Antibody Fv variants against a Mesorhizobium OmpR/PhoB-type domain

The target was an OmpR/PhoB-type domain-containing protein from Mesorhizobium.

Target sequence, possibly one domain of the protein: MTCPCCNQPVTAPMLADLIGDRSIGGLDAAVLSAVWRGKGMAVATERLFDAMYADDPDGGPSPTRMYKYLRRSVTRLEGLLDGTGWAVVAAGRRHSGYRLTMHRQEIDLAHNG

Starting Fv, numbered sequentially along each chain (H: marks heavy, L: marks light, and target residues have no prefix): VH: QVQLVQSGAEVKKPGASVKVSCKAFGYISTSDAIHWVRQAPGQGLEWVGWIMIGLGYTKYAQKFQGRVTMTRDTSISTAYMELSRLRSDDTAVYYCAREDFPLETDALPVWGQGTMVTVSS VL: DIQMTQSPSSVSASVGDRVTIACRASRDISDALNWYQQRPGKAPQLLIYAASKLHSGVPSRFSGSGSGTDFTLTINSLQPEDFATYYCQQDYGYRYTFGGGTKLEIK

Here is the predicted structure of the unmutated complex.
């Protein structure tokens, strides 16, 4: 159960700690949790929508707002995850989804040069 | 600039299925949704569902769940609505309408001309 | 589902009149309310979106107001082409719902 990009363990207790430590909530937490389950593999946008609105009594917003709120959450997660080593990045052809990655510093580039 | 052109009128018997097409001309974003709205003779507008063009992701009104299927063919910019197990109270004009994602509005600024579906014995 | 109640169901008015049409949502829908005009035998046309924003090409005699549960479409100085049926519609949730319509008739 590791990220195929970075070979790091991707576990549920680790996610819970990250969410708690950074006060990640609402749709942001839903997006992060969904890509976390993907373990570095691309998670399609429609599966992100299902995760974001699984418990919404209204079944979710209009289609335009679904895209708008996903973009907003991804943007907020960039800031919320700053300094953690984790990132949510666009993935798949024509950015059809998002994936979890471990943000490694320039260590490998400096090493190989 | 965007136009939606629908397939022609259909006459069906109860129990049959109908498939209505909606071809888009002009600029279409992969994030745009196509909605289907029907109107029985002398009645108001009733939302049937929508499909996101790029993803194929769909949502249907609860009363149509299990009887309606919305699909698309992005290679020809065409959306489809199929309604099965037709009854006489499905007689209506069926419109397709387009959300405009780049304008960040959830309203329906562009409508097709409508397709009359008549269900009679 | 979010129920949309329009009133009145019909109104008679003369060219030059000012008309208001009301729409009430069964719950708070913020500003997620749109107005459409439908002439007989034609597809609906968008007039107002986000409760108060005028769609491109719509004459300035049309205006919308309200938020939450209570919304109003106002038509100032009615023109002959304004005699049609008007619908409100909410897009707060993914299940869009329309009001029952208001038929505006010439007096």
């Amino acid at each position: 159960m590791t990220c195929p990009c970075c070979n790091q363990p991707v576990t549920a207790p680790m996610l819970a700690d990250l969410i708690g430590d950074r006060s990640i909530g609402g749709l942001d937490a839903a997006v992060l949790s969904a890509v976390w389950r993907g373990k570095g593999m691309a998670v399609a946008t429609e599966r992100l929508f299902d995760a974001m609105y699984a418990d919404d009594p209204d079944g979710g917003p209009s289609p335009t707002r679904m895209y708008k709120y996903l973009r907003r959450s991804v943007t907020r997660l960039e800031g919320l995850l700053d300094g953690t080593g984790w990132a949510v990045v666009a993935a798949g052809r024509r950015h059809s989804g998002y994936r979890l990655t471990m943000h490694r510093q320039e260590i490998d580039l400096a090493h190989n040069g | 600039q965007v136009q939606l052109v629908q397939s022609g009128a259909e006459v069906k018997k109860p129990g049959a299925s109908v498939k209505v097409s909606c071809k888009a001309f002009g600029y279409i974003s992969t994030s745009d949704a196509i909605h289907w709205v029907r109107q029985a003779p002398g009645q108001g507008l009733e939302w049937v569902g929508w499909i996101m063009i790029g993803l194929g992701y769909t949502k249907y009104a609860q009363k149509f769940q299990g009887r309606v299927t919305m699909t698309r063919d992005t290679s020809i910019s065409t959306a489809y609505m199929e309604l099965s197990r037709l009854r006489s109270d499905d007689t209506a004009v069926y419109y397709c309408a387009r959300e405009d994602f780049p304008l960040e509005t959830d309203a329906l600024p562009v409508w097709g001309q409508g397709t009359m579906v008549t269900v009679s014995s | 589902d979010i129920q949309m109640t329009q009133s009145p169901s019909s109104v008679s008015a003369s060219v030059g009149d000012r008309v208001t049409i009301a729409c009430r949502a069964s719950r708070d829908i913020s500003d997620a309310l749109n107005w459409y005009q439908q002439r007989p035998g034609k597809a609906p046309q968008l007039l107002i979106y986000a409760a108060s924003k005028l769609h491109s090409g719509v004459p300035s005699r049309f205006s919308g107001s309200g938020s939450g549960t209570d919304f109003t479409l106002t038509i100032n100085s009615l023109q002959p082409e304004d005699f049609a049926t008007y619908y409100c519609q909410q897009d707060y949730g993914y299940r869009y719902t329309f009001g029952g319509g208001t038929k505006l008739e010439i007096k």

Every structure and every effect on binding described here was computed rather than measured.

Variant 1. With H:L55G in CDR-H2, binding was predicted to drop relative to the starting Fv, the first parent. H:Leu55 had rested against Thr45, Phe49 and Tyr67 on the target's helices. Glycine gave no reliable model of the complex, so the loss of that hydrophobic packing was only a likely explanation.

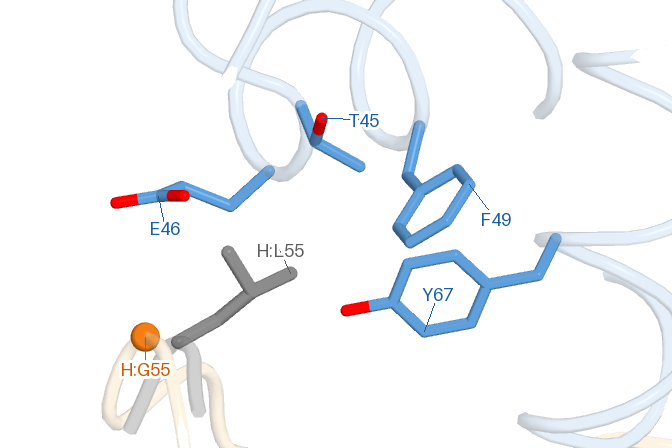
The H:L55G site, with the old residue in gray, the new one in orange, and target Thr45, Glu46, Phe49 and Tyr67 in blue. The close-ups each come from a single predicted structure, whose polar contacts are dashed; the text follows the consensus of the predictions, so the two can differ.

Variant 2. H:S31E in CDR-H1 rendered the Fv a stronger predicted binder. Serine had packed against Tyr67. The longer, negatively charged glutamate kept that contact and added a salt bridge to Arg71. This apparently outweighed the loss of the hydrogen bonds from H:Asp106 to Thr64 and of the contact between L:Tyr94 and Asp58. The variant became the parent.

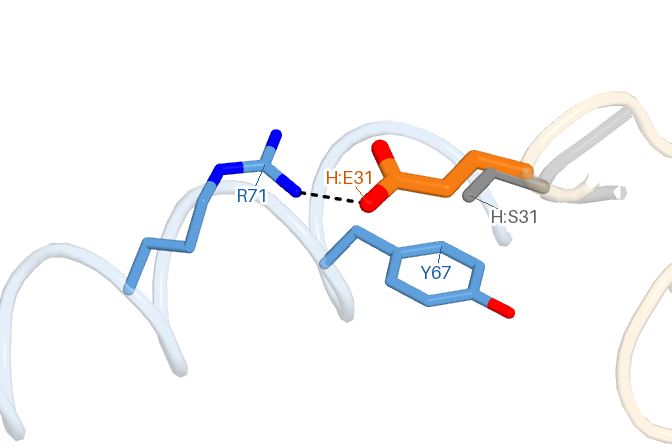
H:S31E with target Tyr67 and Arg71.

Variant 3. The L:Y94E mutant, in CDR-L3, looked like a large step backward in predicted binding. L:Tyr94 had lain against Gly59 in a target loop and shared a backbone hydrogen bond with Gly60. The mutant could not be placed with confidence, although a negative charge near Asp58 and the loop's carbonyls may have been unfavorable.

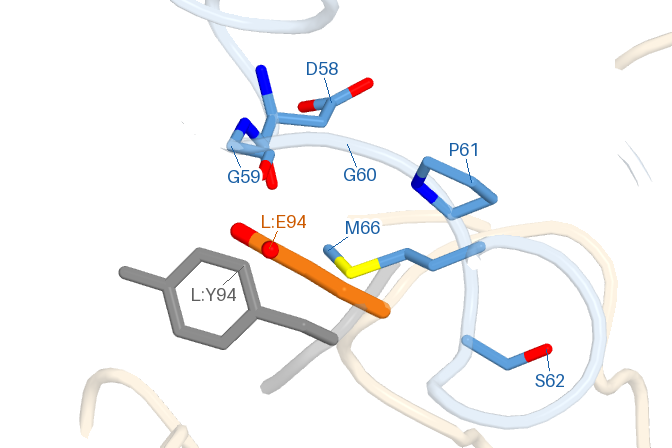
L:Y94E with the target loop from Asp58 to Ser62, and Met66.

Variant 4. Given H:Y57R in CDR-H2, predicted binding fell. Tyrosine had packed against Glu46 and Phe49 while hydrogen bonding to Asp50. Arginine formed salt bridges with both acids but gave up the packing, and H:Leu55 shifted from Thr45 to Glu46. The aromatic ring seemed to be worth more here than complementary charge.

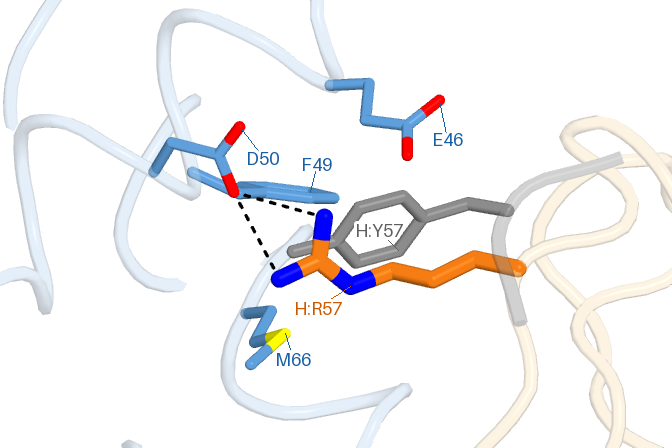
H:Y57R with target Glu46, Phe49, Asp50 and Met66.

Variant 5. H:L55M made the Fv a far weaker predicted binder. Leucine's contacts with Thr45, Phe49 and Tyr67 could not be compared with methionine's, because no dependable complex emerged. Since glycine had also fared poorly, this CDR-H2 position probably depended on leucine's branched shape as well as its hydrophobicity.

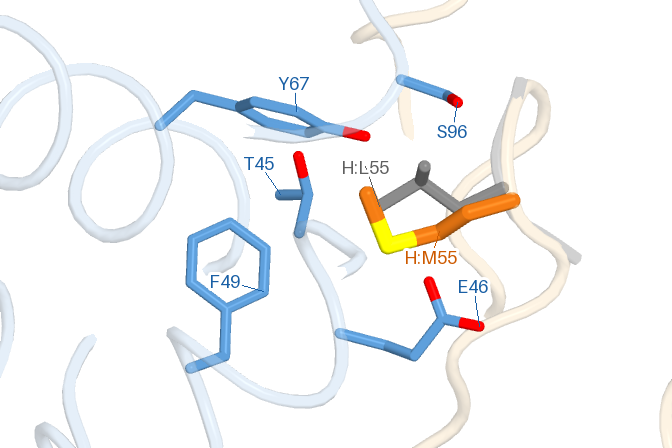
H:L55M with target Thr45, Glu46, Phe49, Tyr67 and Ser96.

Variant 6. The H:M52G mutant came out as a major setback in the predictions. From CDR-H2, H:Met52 had reached across Phe49, Pro63, Met66 and Tyr67, a largely nonpolar patch. Glycine left the binding geometry uncertain, presumably because removing the side chain hollowed out the middle of the interface.

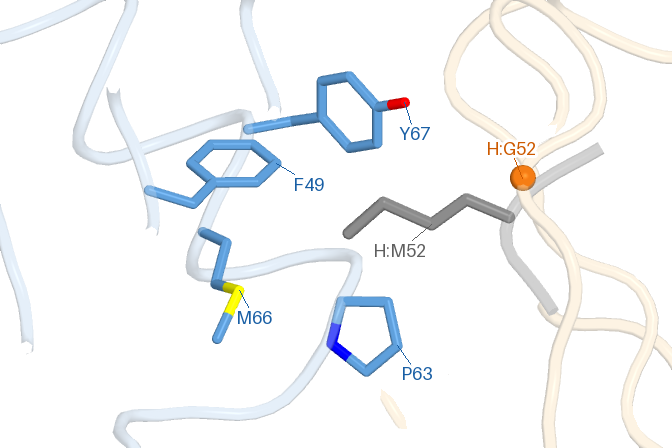
H:M52G with target Phe49, Pro63, Met66 and Tyr67.

Variant 7. With H:A33Y in CDR-H1, computed binding dropped sharply. Alanine's methyl group had sat against Pro63, which H:Trp50, H:Met52 and H:Glu99 also touched. There was probably no room for a tyrosine ring, though no trustworthy model was available to show a clash.

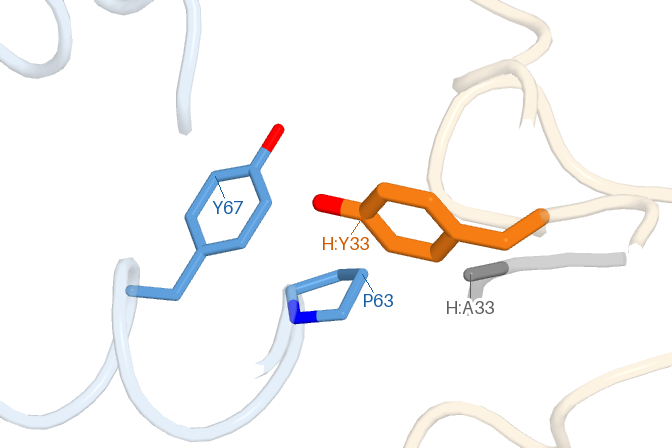
H:A33Y with target Pro63 and Tyr67.

Variant 8. H:D100T in CDR-H3 rendered the Fv more potent in predicted binding. Neither aspartate nor threonine touched the target consistently. Elsewhere, H:Asp106 gained packing against Thr64 and L:Tyr94 against Asp58, while H:Leu55 lost Tyr67. These shifts did not clearly explain the gain, which may have come indirectly from the loop's shape or charge. The edit joined H:S31E in the parent.

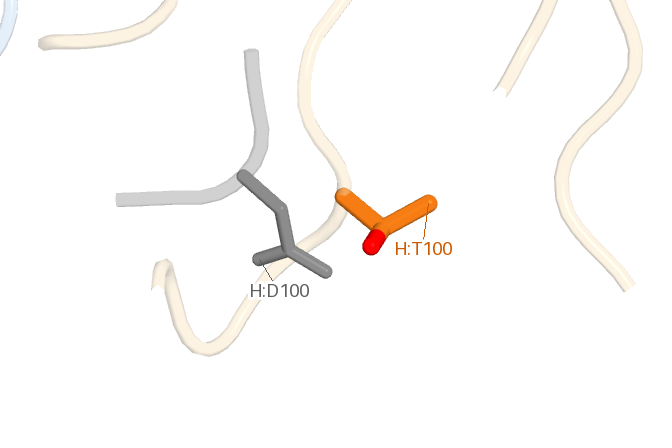
H:D100T, with no target residue near enough to be drawn.

Variant 9. The L:Y92D mutant, in CDR-L3, looked like a wash for predicted binding. Tyrosine had made a backbone hydrogen bond to Arg65, whereas aspartate only grazed Gly60, Pro61, Ser62 and Arg65. H:Leu55 also regained its contact with Tyr67. The ring appeared dispensable, but the parent was kept.

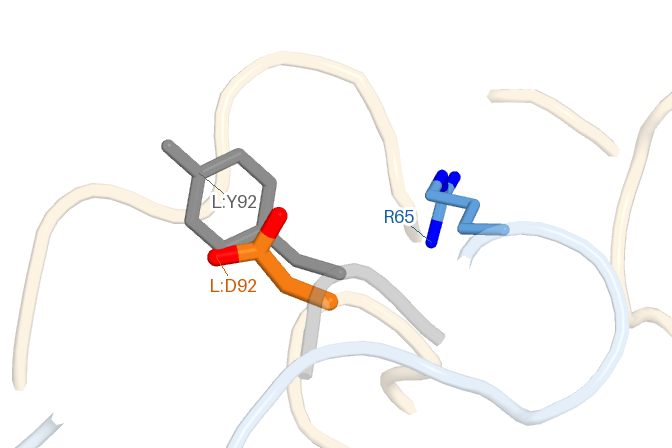
L:Y92D with target Arg65.

Variant 10. Given L:Y94A in CDR-L3, predicted binding rose greatly. Alanine gave up tyrosine's packing against Asp58 but formed a backbone hydrogen bond with it, while keeping the bond to Gly60 and the packing against Gly59 and Gly60. H:Lys59 and L:Arg95 gained hydrogen bonds to the backbones of Gly59 and Pro57, respectively, and H:Leu55 recovered Tyr67. A small side chain plausibly let the target loop settle closer. This edit was carried into the parent.

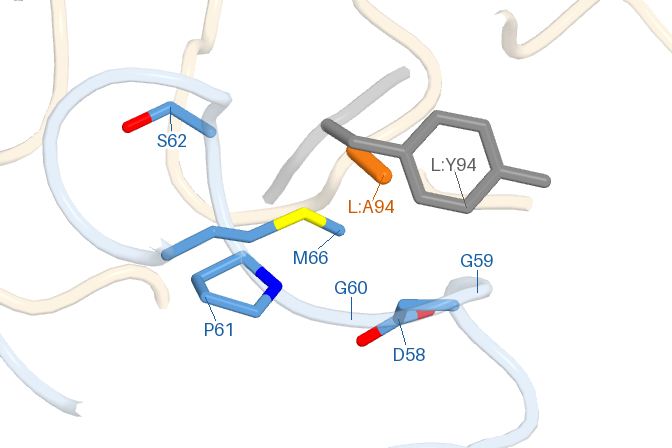
L:Y94A with target Asp58 through Ser62, and Met66.

Variant 11. H:W50Y in CDR-H2 left the Fv a weaker predicted binder. Tryptophan had covered both Pro63 and Met66, but tyrosine reached only Pro63. New packing of H:Lys59 against Gly59 and H:Phe101 against Arg71 did not appear to compensate, suggesting that the breadth of the indole ring mattered.

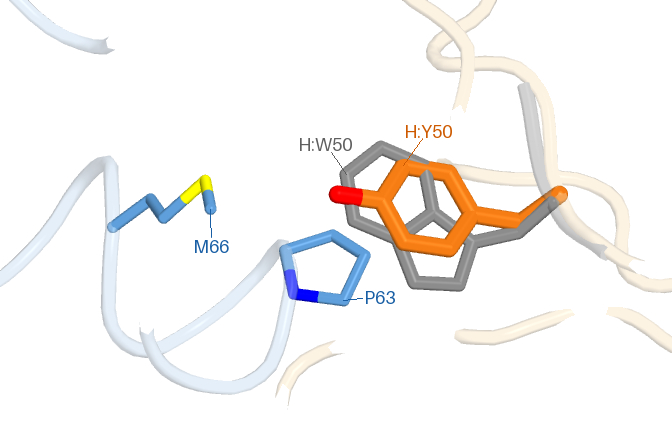
H:W50Y with target Pro63 and Met66.

Variant 12. The H:F101P mutant, in CDR-H3, looked about even with the parent in the predictions. H:Phe101 had touched Thr64 in the starting Fv but had no persistent contact in this parent, and proline had none either. With little at stake, even a rigid residue seemed tolerable. The edit was not kept.

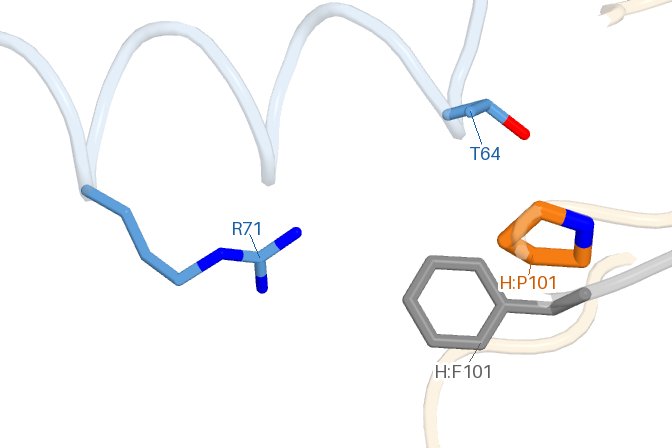
H:F101P with target Thr64 and Arg71.

Variant 13. With L:A94Q, modelled binding fell steeply. Glutamine kept the contacts with Gly59 and Gly60 and added a hydrogen bond to the Gly59 backbone, but lost alanine's backbone bond to Asp58. H:Lys59 also let go of Gly59, and L:Arg95 of Pro57 and Asp58. Alongside the tyrosine and glutamate results, this suggested that longer side chains here disturbed the close fit of CDR-L3 to the target loop.

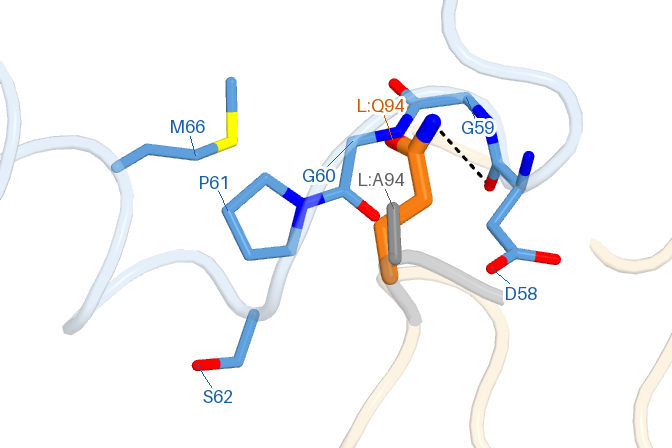
L:A94Q with target Asp58 through Ser62, and Met66.

Variant 14. H:D106G in CDR-H3 made the Fv neither stronger nor weaker in predicted binding. Aspartate had hydrogen bonded to Ser62 and Thr64 and formed a salt bridge with Arg65. Glycine merely brushed Ser62 and Arg65, while H:Lys59 gained packing against Gly59. The contacts did not explain the tie, although polar bonds often repay little more than the cost of shedding water. The parent kept aspartate.

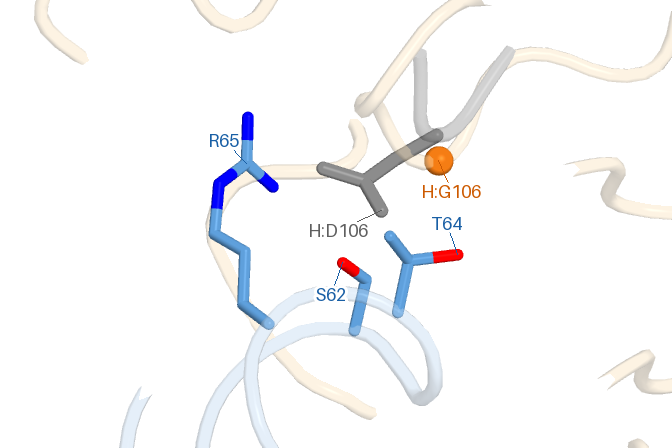
H:D106G with target Ser62, Thr64 and Arg65.

Variant 15. The H:D106E mutant amounted to a draw in computed binding. Glutamate retained the Arg65 salt bridge but not the hydrogen bonds to Ser62 and Thr64. H:Glu99 picked up packing against Thr64, and H:Phe101 against Tyr67 and Arg71. As with glycine, the result implied that aspartate's particular bonds were not essential. The parent was unchanged.

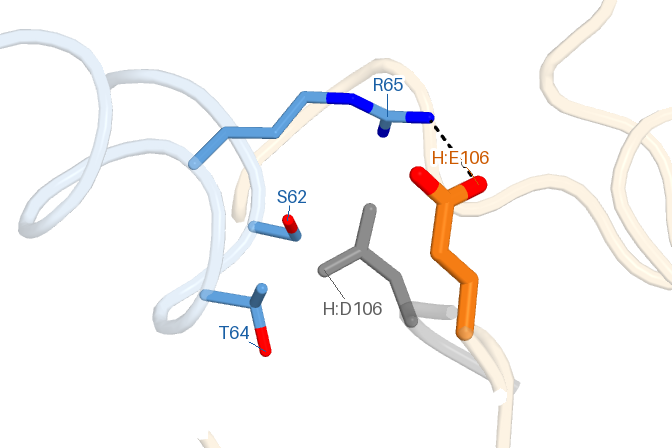
H:D106E with target Ser62, Thr64 and Arg65.

Variant 16. Given L:Y92F in CDR-L3, predicted binding stayed level. In this parent, tyrosine only skimmed Asp58, Gly60, Pro61, Ser62 and Arg65, and phenylalanine did the same. The hydroxyl group seemed to contribute little, and the edit was set aside.

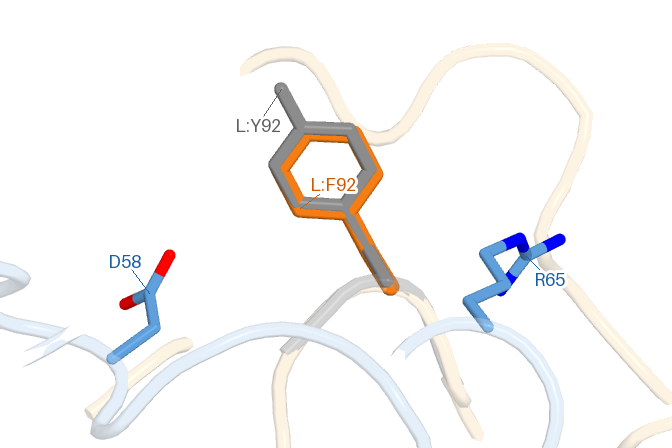
L:Y92F with target Asp58 and Arg65.

Variant 17. L:Y92N left the Fv about as potent as the parent in predicted binding. The smaller, polar asparagine no longer reached Asp58 but kept the other glancing contacts. Aromatic, acidic and amide side chains had all performed alike here, as might be expected at the rim of an interface. Tyrosine stayed.

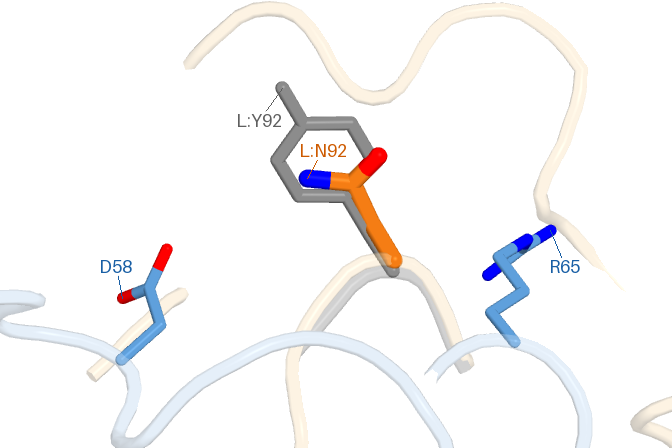
L:Y92N with target Asp58 and Arg65.

The best design overall was variant 10, which combined H:S31E, H:D100T and L:Y94A. It was predicted to bind far better than the starting Fv, and its interface was modelled with confidence.

Final sequence: VH: QVQLVQSGAEVKKPGASVKVSCKAFGYISTEDAIHWVRQAPGQGLEWVGWIMIGLGYTKYAQKFQGRVTMTRDTSISTAYMELSRLRSDDTAVYYCARETFPLETDALPVWGQGTMVTVSS VL: DIQMTQSPSSVSASVGDRVTIACRASRDISDALNWYQQRPGKAPQLLIYAASKLHSGVPSRFSGSGSGTDFTLTINSLQPEDFATYYCQQDYGARYTFGGGTKLEIK

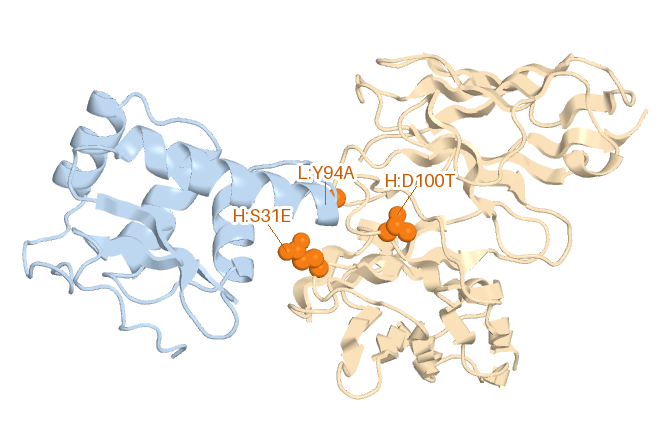
The whole final complex, with the target in pale blue, the Fv in pale orange, and the side chains from H:S31E, H:D100T and L:Y94A as orange spheres.

Against this target, the predictions favored a closely fitted nonpolar surface over Phe49, Pro63, Met66 and Tyr67. The heavy chain supplied it through a broad ring at H:Trp50, a long hydrophobic side chain at H:Met52, a branched one at H:Leu55, a hydrogen-bonding aromatic at H:Tyr57 and a small residue at H:Ala33. The predictions also favored an acid able to reach Arg71 (H:Glu31), neutral H:Thr100 over aspartate, and above all the small L:Ala94, which appeared to allow more hydrogen bonding to the target backbone from Pro57 to Gly60. L:Tyr92, H:Phe101 and H:Asp106 tolerated the replacements tried, without gain. The edits to avoid, by these predictions, were those that shrank or reshaped the hydrophobic side chains of CDR-H2, traded the ring of H:Tyr57 for charge, crowded Pro63, or put a long side chain in place of L:Ala94.